The target was region 2 of a sigma-70 factor from Bacteroidales, a protein family that directs bacterial RNA polymerase to promoters. The site was a largely helical surface on which hydrophobic patches lay among charged side chains, and the binder was a 71-residue minibinder built on three helices. All structures and effects described here were predicted, and none came from binding measurements.

Target sequence: MGRPRRTKNEELALEENFKNFFKENYNRFYYYALRFIRDTEICRDIVSDSFHYMWERRDNIVFETARSYMYSHVHHLCIDYLRKEKMKENNADKYLTFILGQSQEELQEQEERIEKIMEIIKALPPTTQKVMELCYFERKKYKEAALILELSESGVRKHIMKGLGKIREEFSVNYKKGRY

Starting binder sequence: MTEEEKIIKKAKGFIISLSKTKPEDVTPEEKEKLDNLLDYLKKNLSNPDFKILYKAASEVMKRFFIYKMEN

Predicted complex (target, then binder):
């Protein structure tokens, strides 16, 4: 009897204080999690789990430090999620081949062909090279490339035809039918 | 279904459709939609699903790039 257990009235007061802390601070921790993780459902889960974690440990947490406790736990769960997503990202190549219906070998062959095309573009005259890079690597429209390079749109088209012509000439000579 | 899930489903379907389309049969409108999709996905790479879709859309774009350069 004189044991430092909470009375029923003290427990009810603690629950009410927790509810008020939750209402006042939920969005604060939610937007904090969003700085690291763009998935809103993951952020809600992390914040909810963190409030549950704090409630389970309420006997060891004073109200003055509750906000620091929440930030530390939310931050930890965010970092843990990002580490796991990096591992999941490393397996994305299998998912990619499933989506595209292409093997890893086919994707590698595409990359090798692109590397050859890039080598040819690097050897083009400087203005032609810049036009090709703006239009095909940076995906600028002809009008935008014309403004950047101080050319007319017809001047851009002429450089495109020159660059494409060179690439097609090189591929005609260097690629024999039946080579895969 | 969330707005993000709806976007992911639509983008996935579009990417798969283009992956089965011969490069010469892709319309200018479809190419522009792919360009716009790449730009959108690139701005949202923090979402792992969008990052995967960006990689897939990029591979489809590479196919069209190779076709355009060679033909």
């Amino acid at each position: 009897m004189g044991r430092p257990r909470r009375t029923k009235n003290e427990e009810l007061a603690l629950e009410e204080n927790f509810k008020n802390f939750f209402k006042e601070n939920y969005n604060r921790f939610y937007y904090y999690a969003l700085r690291f993780i763009r998935d809103t459902e993951i952020c809600r889960d992390i914040v909810s789990d963190s409030f549950h974690y704090m409630w389970e440990r309420r006997d060891n947490i004073v109200f003055e430090t509750a906000r620091s406790y929440m930030y530390s736990h939310v931050h930890h769960l965010c970092i843990d999620y990002l580490r796991k997503e990096k591992m999941k990202e490393n397996n994305a190549d299998k998912y990619l081949t499933f989506i595209l219906g292409q093997s890893q070998e086919e994707l590698q062959e595409q990359e090798e062909r692109i590397e050859k095309i890039m080598e040819i573009i690097k050897a083009l005259p400087p203005t032609t090279q810049k036009v090709m890079e703006l239009c095909y690597f940076e995906r600028k429209k002809y009008k935008e490339a014309a403004l950047i390079l101080e050319l007319s749109e017809s001047g851009v088209r002429k450089h495109i035809m020159k660059g494409l012509g060179k690439i097609r000439e090189e591929f005609s000579v260097n690629y024999k039918k039946g080579r895969y | 279904m969330t707005e993000e899930e709806k976007i992911i489903k639509k983008a996935k379907g579009f990417i798969i459709s283009l992956s089965k389309t011969k490069p010469e049969d892709v319309t200018p409108e479809e190419k522009e939609k792919l360009d716009n999709l790449l730009d959108y996905l690139k701005k949202n790479l923090s979402n792992p699903d969008f990052k995967i879709l960006y990689k897939a859309a990029s591979e489809v774009m590479k196919r069209f790039f190779i076709y355009k350069m060679e033909n």

Every replacement was made in the binder, on the current lead, and each design was compared with that lead. The contact partners named are target residues.

The first design carried F65Q+E70N in helix 3. Binder Phe65 had rested against target Ile117, Tyr136 and Phe137, while Glu70 formed a salt bridge with Arg113 and touched Phe171. Predicted binding was much weaker, and no reliable binding mode emerged. The pair removed both a hydrophobic surface and a charge, whose effects could not be separated here.

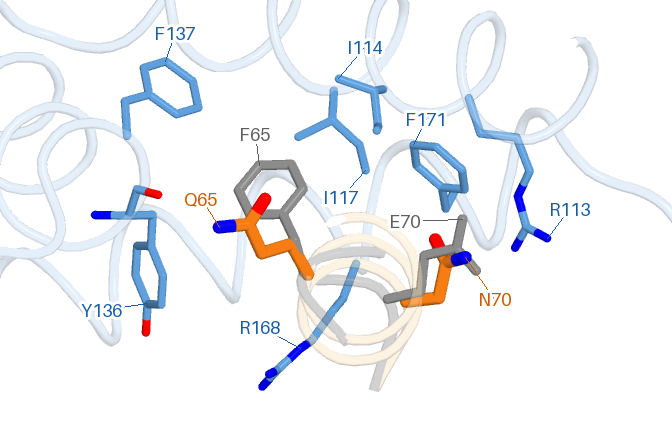
F65Q+E70N overlaid on the earlier pose near target Arg113, Tyr136 and Phe137, with old side chains gray, new ones orange and target residues blue. Here and below, any dashes link polar atoms that lie close in one sampled model; the description keeps to bonds found in a majority of the models.

D39M+A56P+K62E altered binder Asp39 in helix 2, which paired with target Arg139, and two helix 3 residues: Ala56, against Ile99, and Lys62, which paired with Glu111 and touched Ile114. The combination was predicted to weaken binding and left the pose uncertain. Lost salt bridges and a proline within a helix were both plausible causes.

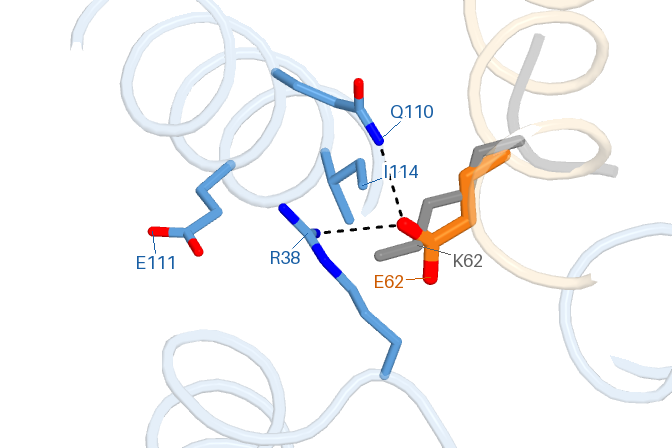
K62E with target Gln110, Glu111 and Ile114.

K68F replaced a helix 3 lysine that lay against target Tyr136 and made a backbone hydrogen bond to Arg168. Predicted binding was essentially unchanged. The phenylalanine kept both contacts and reached Leu164, apparently to little benefit, and was not retained.

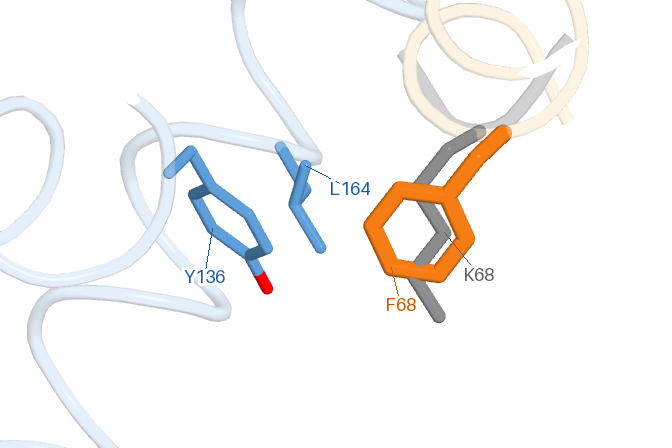
K68F with target Tyr136 and Leu164.

M61Y changed a helix 3 methionine that only grazed target Arg139. It was predicted to strengthen binding and became the current lead. Tyr61 lay against Arg139 and hydrogen-bonded to the backbone of Tyr136, suggesting that a ring with a polar tip suited this spot.

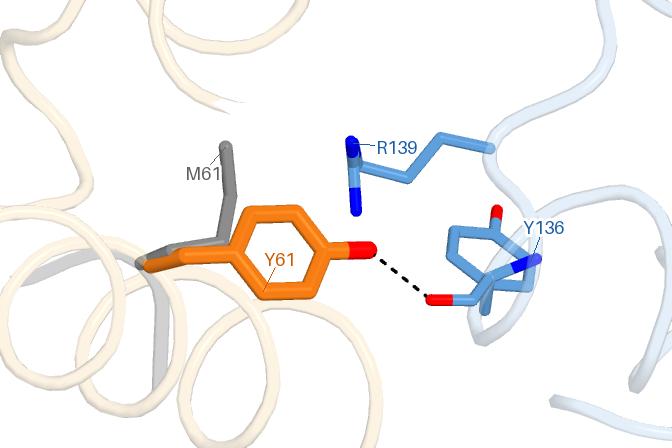
M61Y with target Tyr136 and Arg139.

K12E+I15F+K68F came next. In helix 1 of the current lead, Lys12 brushed target Tyr95 and Ile15 had no consistent partner; Lys68 touched Tyr136 and sat near the like charge of Arg168. Predicted binding was stronger, and all three replacements were carried forward. Glu12 formed a salt bridge with Arg83, hydrogen-bonded to Tyr95 and touched Ile79 and Ile99. Phe15 met Ile99, Phe68 reached Leu164, and binder Asp49 gained a salt bridge with Lys86, although binder Glu32 lost one with Lys141. Because K68F alone had been neutral, the helix 1 changes probably mattered more.

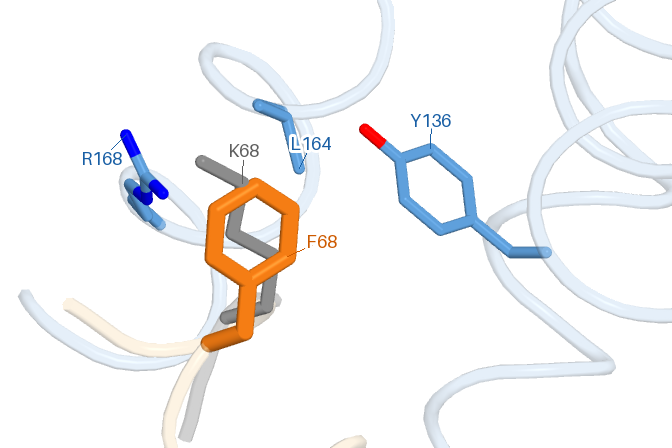
K68F with target Tyr136, Leu164 and Arg168.

E12K returned lysine to the position where binder Glu12 engaged target Ile79, Arg83, Tyr95 and Ile99. This was predicted to diminish binding sharply. Lys12 lost those contacts and placed a positive charge near Arg83, and the bridge from binder Asp49 to Lys86 also disappeared. Charge complementarity at position 12 thus appeared to support the surrounding interface.

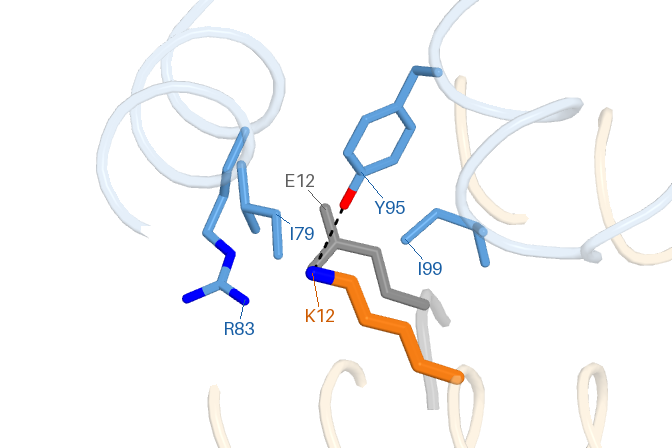
E12K with target Ile79, Arg83, Tyr95 and Ile99.

In K55P, the residue replaced was a helix 3 lysine lying along target Leu96. Predicted binding was weaker. Proline still touched Leu96, but binder Ile52 no longer did, and Asp49 lost its bridge to Lys86. Lacking a backbone amide hydrogen, proline may have distorted the helix.

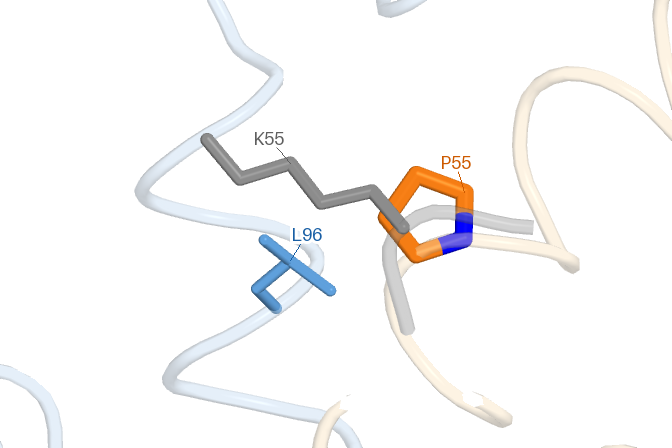
K55P with target Leu96.

E70N, now on its own, altered the binder glutamate that paired with target Arg113 and touched Phe171. Predicted binding was far weaker, with no dependable pose. The shorter, neutral asparagine could not form the salt bridge, which likely anchored the end of helix 3. This replacement alone could have accounted for the first design's result.

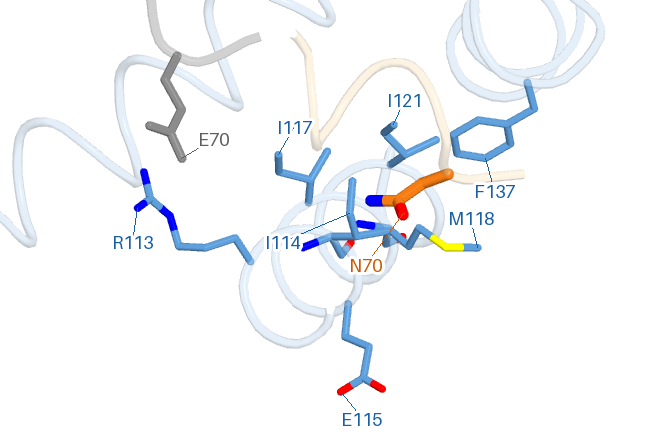
E70N overlaid on the earlier pose near target Arg113, Ile114 and Ile117.

I52T changed a helix 3 isoleucine nestled among target Lys86, Tyr95 and Leu96, and was predicted to weaken binding. Threonine kept the first two contacts but lost Leu96, probably being too small and polar to fill the space.

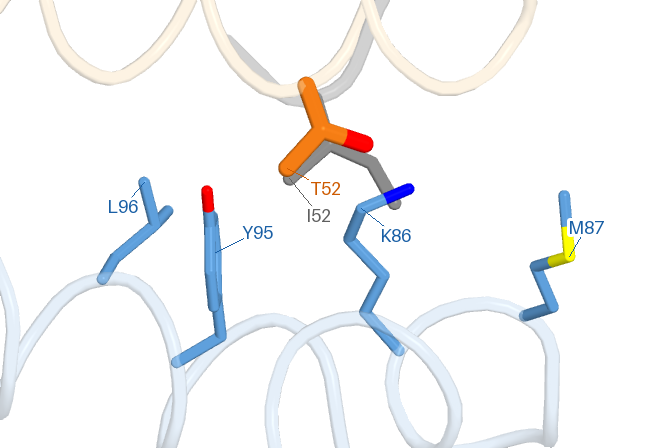
I52T with target Lys86, Tyr95 and Leu96.

K55R+F65L involved binder Lys55, against target Leu96, and Phe65, then touching Ile114, Ile117, Tyr136 and Phe137. The pair was predicted to boost binding and became the current lead. Arg55 kept Leu96 and added a salt bridge with Asp93. Leu65 touched only the two aromatic residues, while binder Ala56 gained contact with Leu100 and Tyr61 settled against Tyr136. The new bridge, a closer fit of the helix, or both may have been responsible.

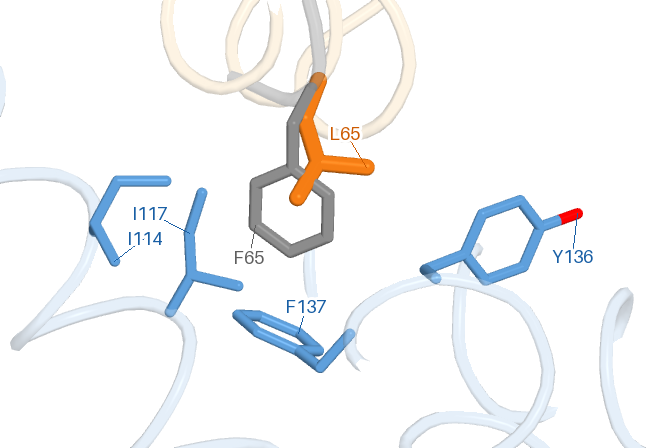
F65L with target Ile114, Ile117, Tyr136 and Phe137.

L38D+L65M+I66K replaced three hydrophobic binder residues: Leu38 against target Arg139, Leu65 against Tyr136 and Phe137, and Ile66 against Gln110, Arg113 and Ile114. Predicted binding was much weaker, and the binder could not be placed reliably. Introducing charges at two packed positions, including a lysine beside Arg113, was a possible cause.

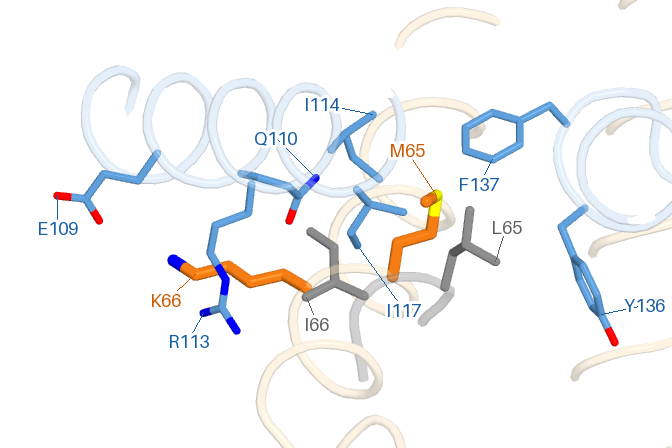
I66K+L65M overlaid on the earlier pose near target Arg113, Ile114, Tyr136 and Phe137.

E12I+N71H changed binder Glu12, the partner of target Arg83 and Tyr95, and the terminal Asn71, which skimmed Arg168. The design was predicted to diminish binding. His71 remained peripheral, whereas Ile12 kept only a faint contact with Tyr95. As with E12K, loss of the carboxylate was the likely explanation.

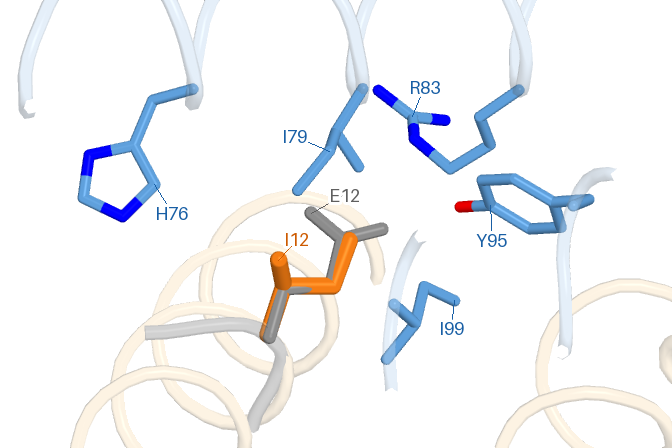
E12I with target Ile79, Arg83, Tyr95 and Ile99.

In K9N+R55N+Y61W, the outgoing binder residues were Lys9 of helix 1, against target Arg83; Arg55, engaging Asp93 and Leu96; and Tyr61, engaging Tyr136 and Arg139. Predicted binding was weaker. Asn9 hydrogen-bonded to Arg83, but Asn55 had no lasting contact, and Trp61 reached Phe137 while losing the hydrogen bond to the Tyr136 backbone. The losses presumably outweighed the gains.

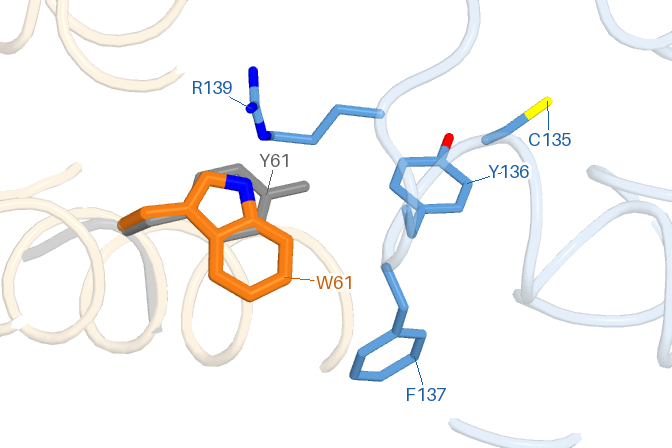
Y61W with target Tyr136, Phe137 and Arg139.

I52Y+K62I+F68W altered binder Ile52 (against target Lys86, Tyr95 and Leu96), Lys62 (against Gln110 and Ile114, and paired with Glu111) and Phe68 (against Tyr136 and Leu164). These replacements were predicted to weaken binding greatly. Tyr52 touched only Ala92 and Tyr95, Ile62 gave up the salt bridge, and Trp68 kept only the backbone bond to Arg168. The larger rings may have fitted poorly, although no single cause was isolated.

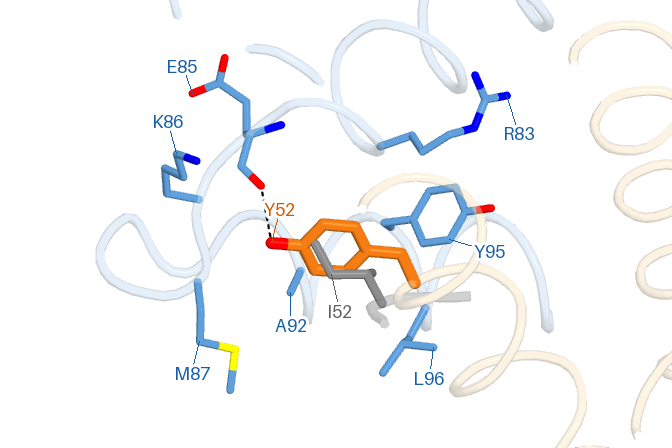
I52Y with target Lys86, Ala92, Tyr95 and Leu96.

I8V+R63P+L65A changed binder Ile8 of helix 1, against target Arg83; Arg63, loosely near Gln102 and Gln110; and Leu65, against Tyr136 and Phe137. Predicted binding was far weaker, and the pose was unresolved. Proline may have disrupted helix 3, and alanine probably left the aromatic patch uncovered.

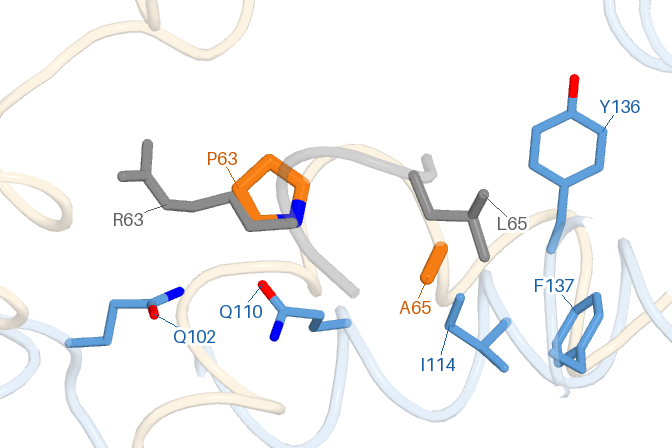
L65A+R63P overlaid on the earlier pose near target Gln102, Gln110, Tyr136 and Phe137.

Y61I+K62E+R63I replaced consecutive binder residues: Tyr61, engaging target Tyr136 and Arg139; Lys62, paired with Glu111; and the peripheral Arg63. The set was predicted to diminish binding severely, with no trustworthy pose. Isoleucine could not supply the tyrosine's hydrogen bond, and Glu62 would be expected to repel Glu111.

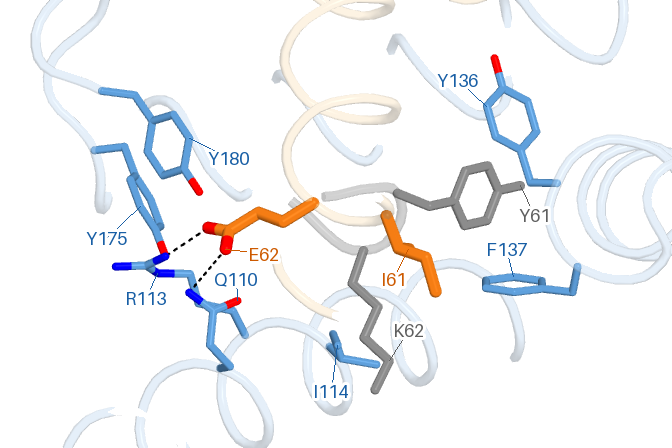
K62E+Y61I with target Gln110, Ile114, Tyr136 and Phe137.

The best design overall carried K12E+I15F+K55R+Y61 in place of Met61, that is, K12E+I15F+K55R+M61Y, together with F65L+K68F. Its predicted binding was much stronger than that of the starting design, and its interface was modelled with confidence.

Final binder sequence: MTEEEKIIKKAEGFFISLSKTKPEDVTPEEKEKLDNLLDYLKKNLSNPDFKILYRAASEVYKRFLIYFMEN

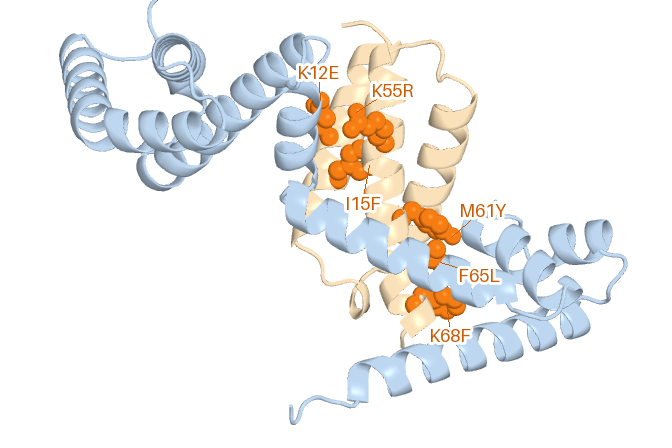
The final complex, with the target pale blue, the binder pale orange and side chains differing from the start as orange spheres.

The predictions favored an interface carried mainly by helix 3, with support from helices 1 and 2. Single replacements gave the clearest evidence: binder glutamates at 12 and 70 facing target Arg83 and Arg113, tyrosine at 61 reaching the Tyr136 backbone, and isoleucine at 52 beside Tyr95 and Leu96. Combined replacements suggested, less firmly, arginine at 55 for Asp93, lysine at 62 for Glu111, and hydrophobic side chains at 15, 65 and 66. Position 68 accepted lysine or phenylalanine. Binder Asp35 and Asp39, paired with Arg139, and Met69, among Ile117, Tyr136, Leu164 and Ile167, also formed part of the interface but were never replaced singly. The predictions disfavored prolines in helix 3, reversed or removed charges at the salt bridges, and a smaller polar residue or possibly a bulky ring at 52.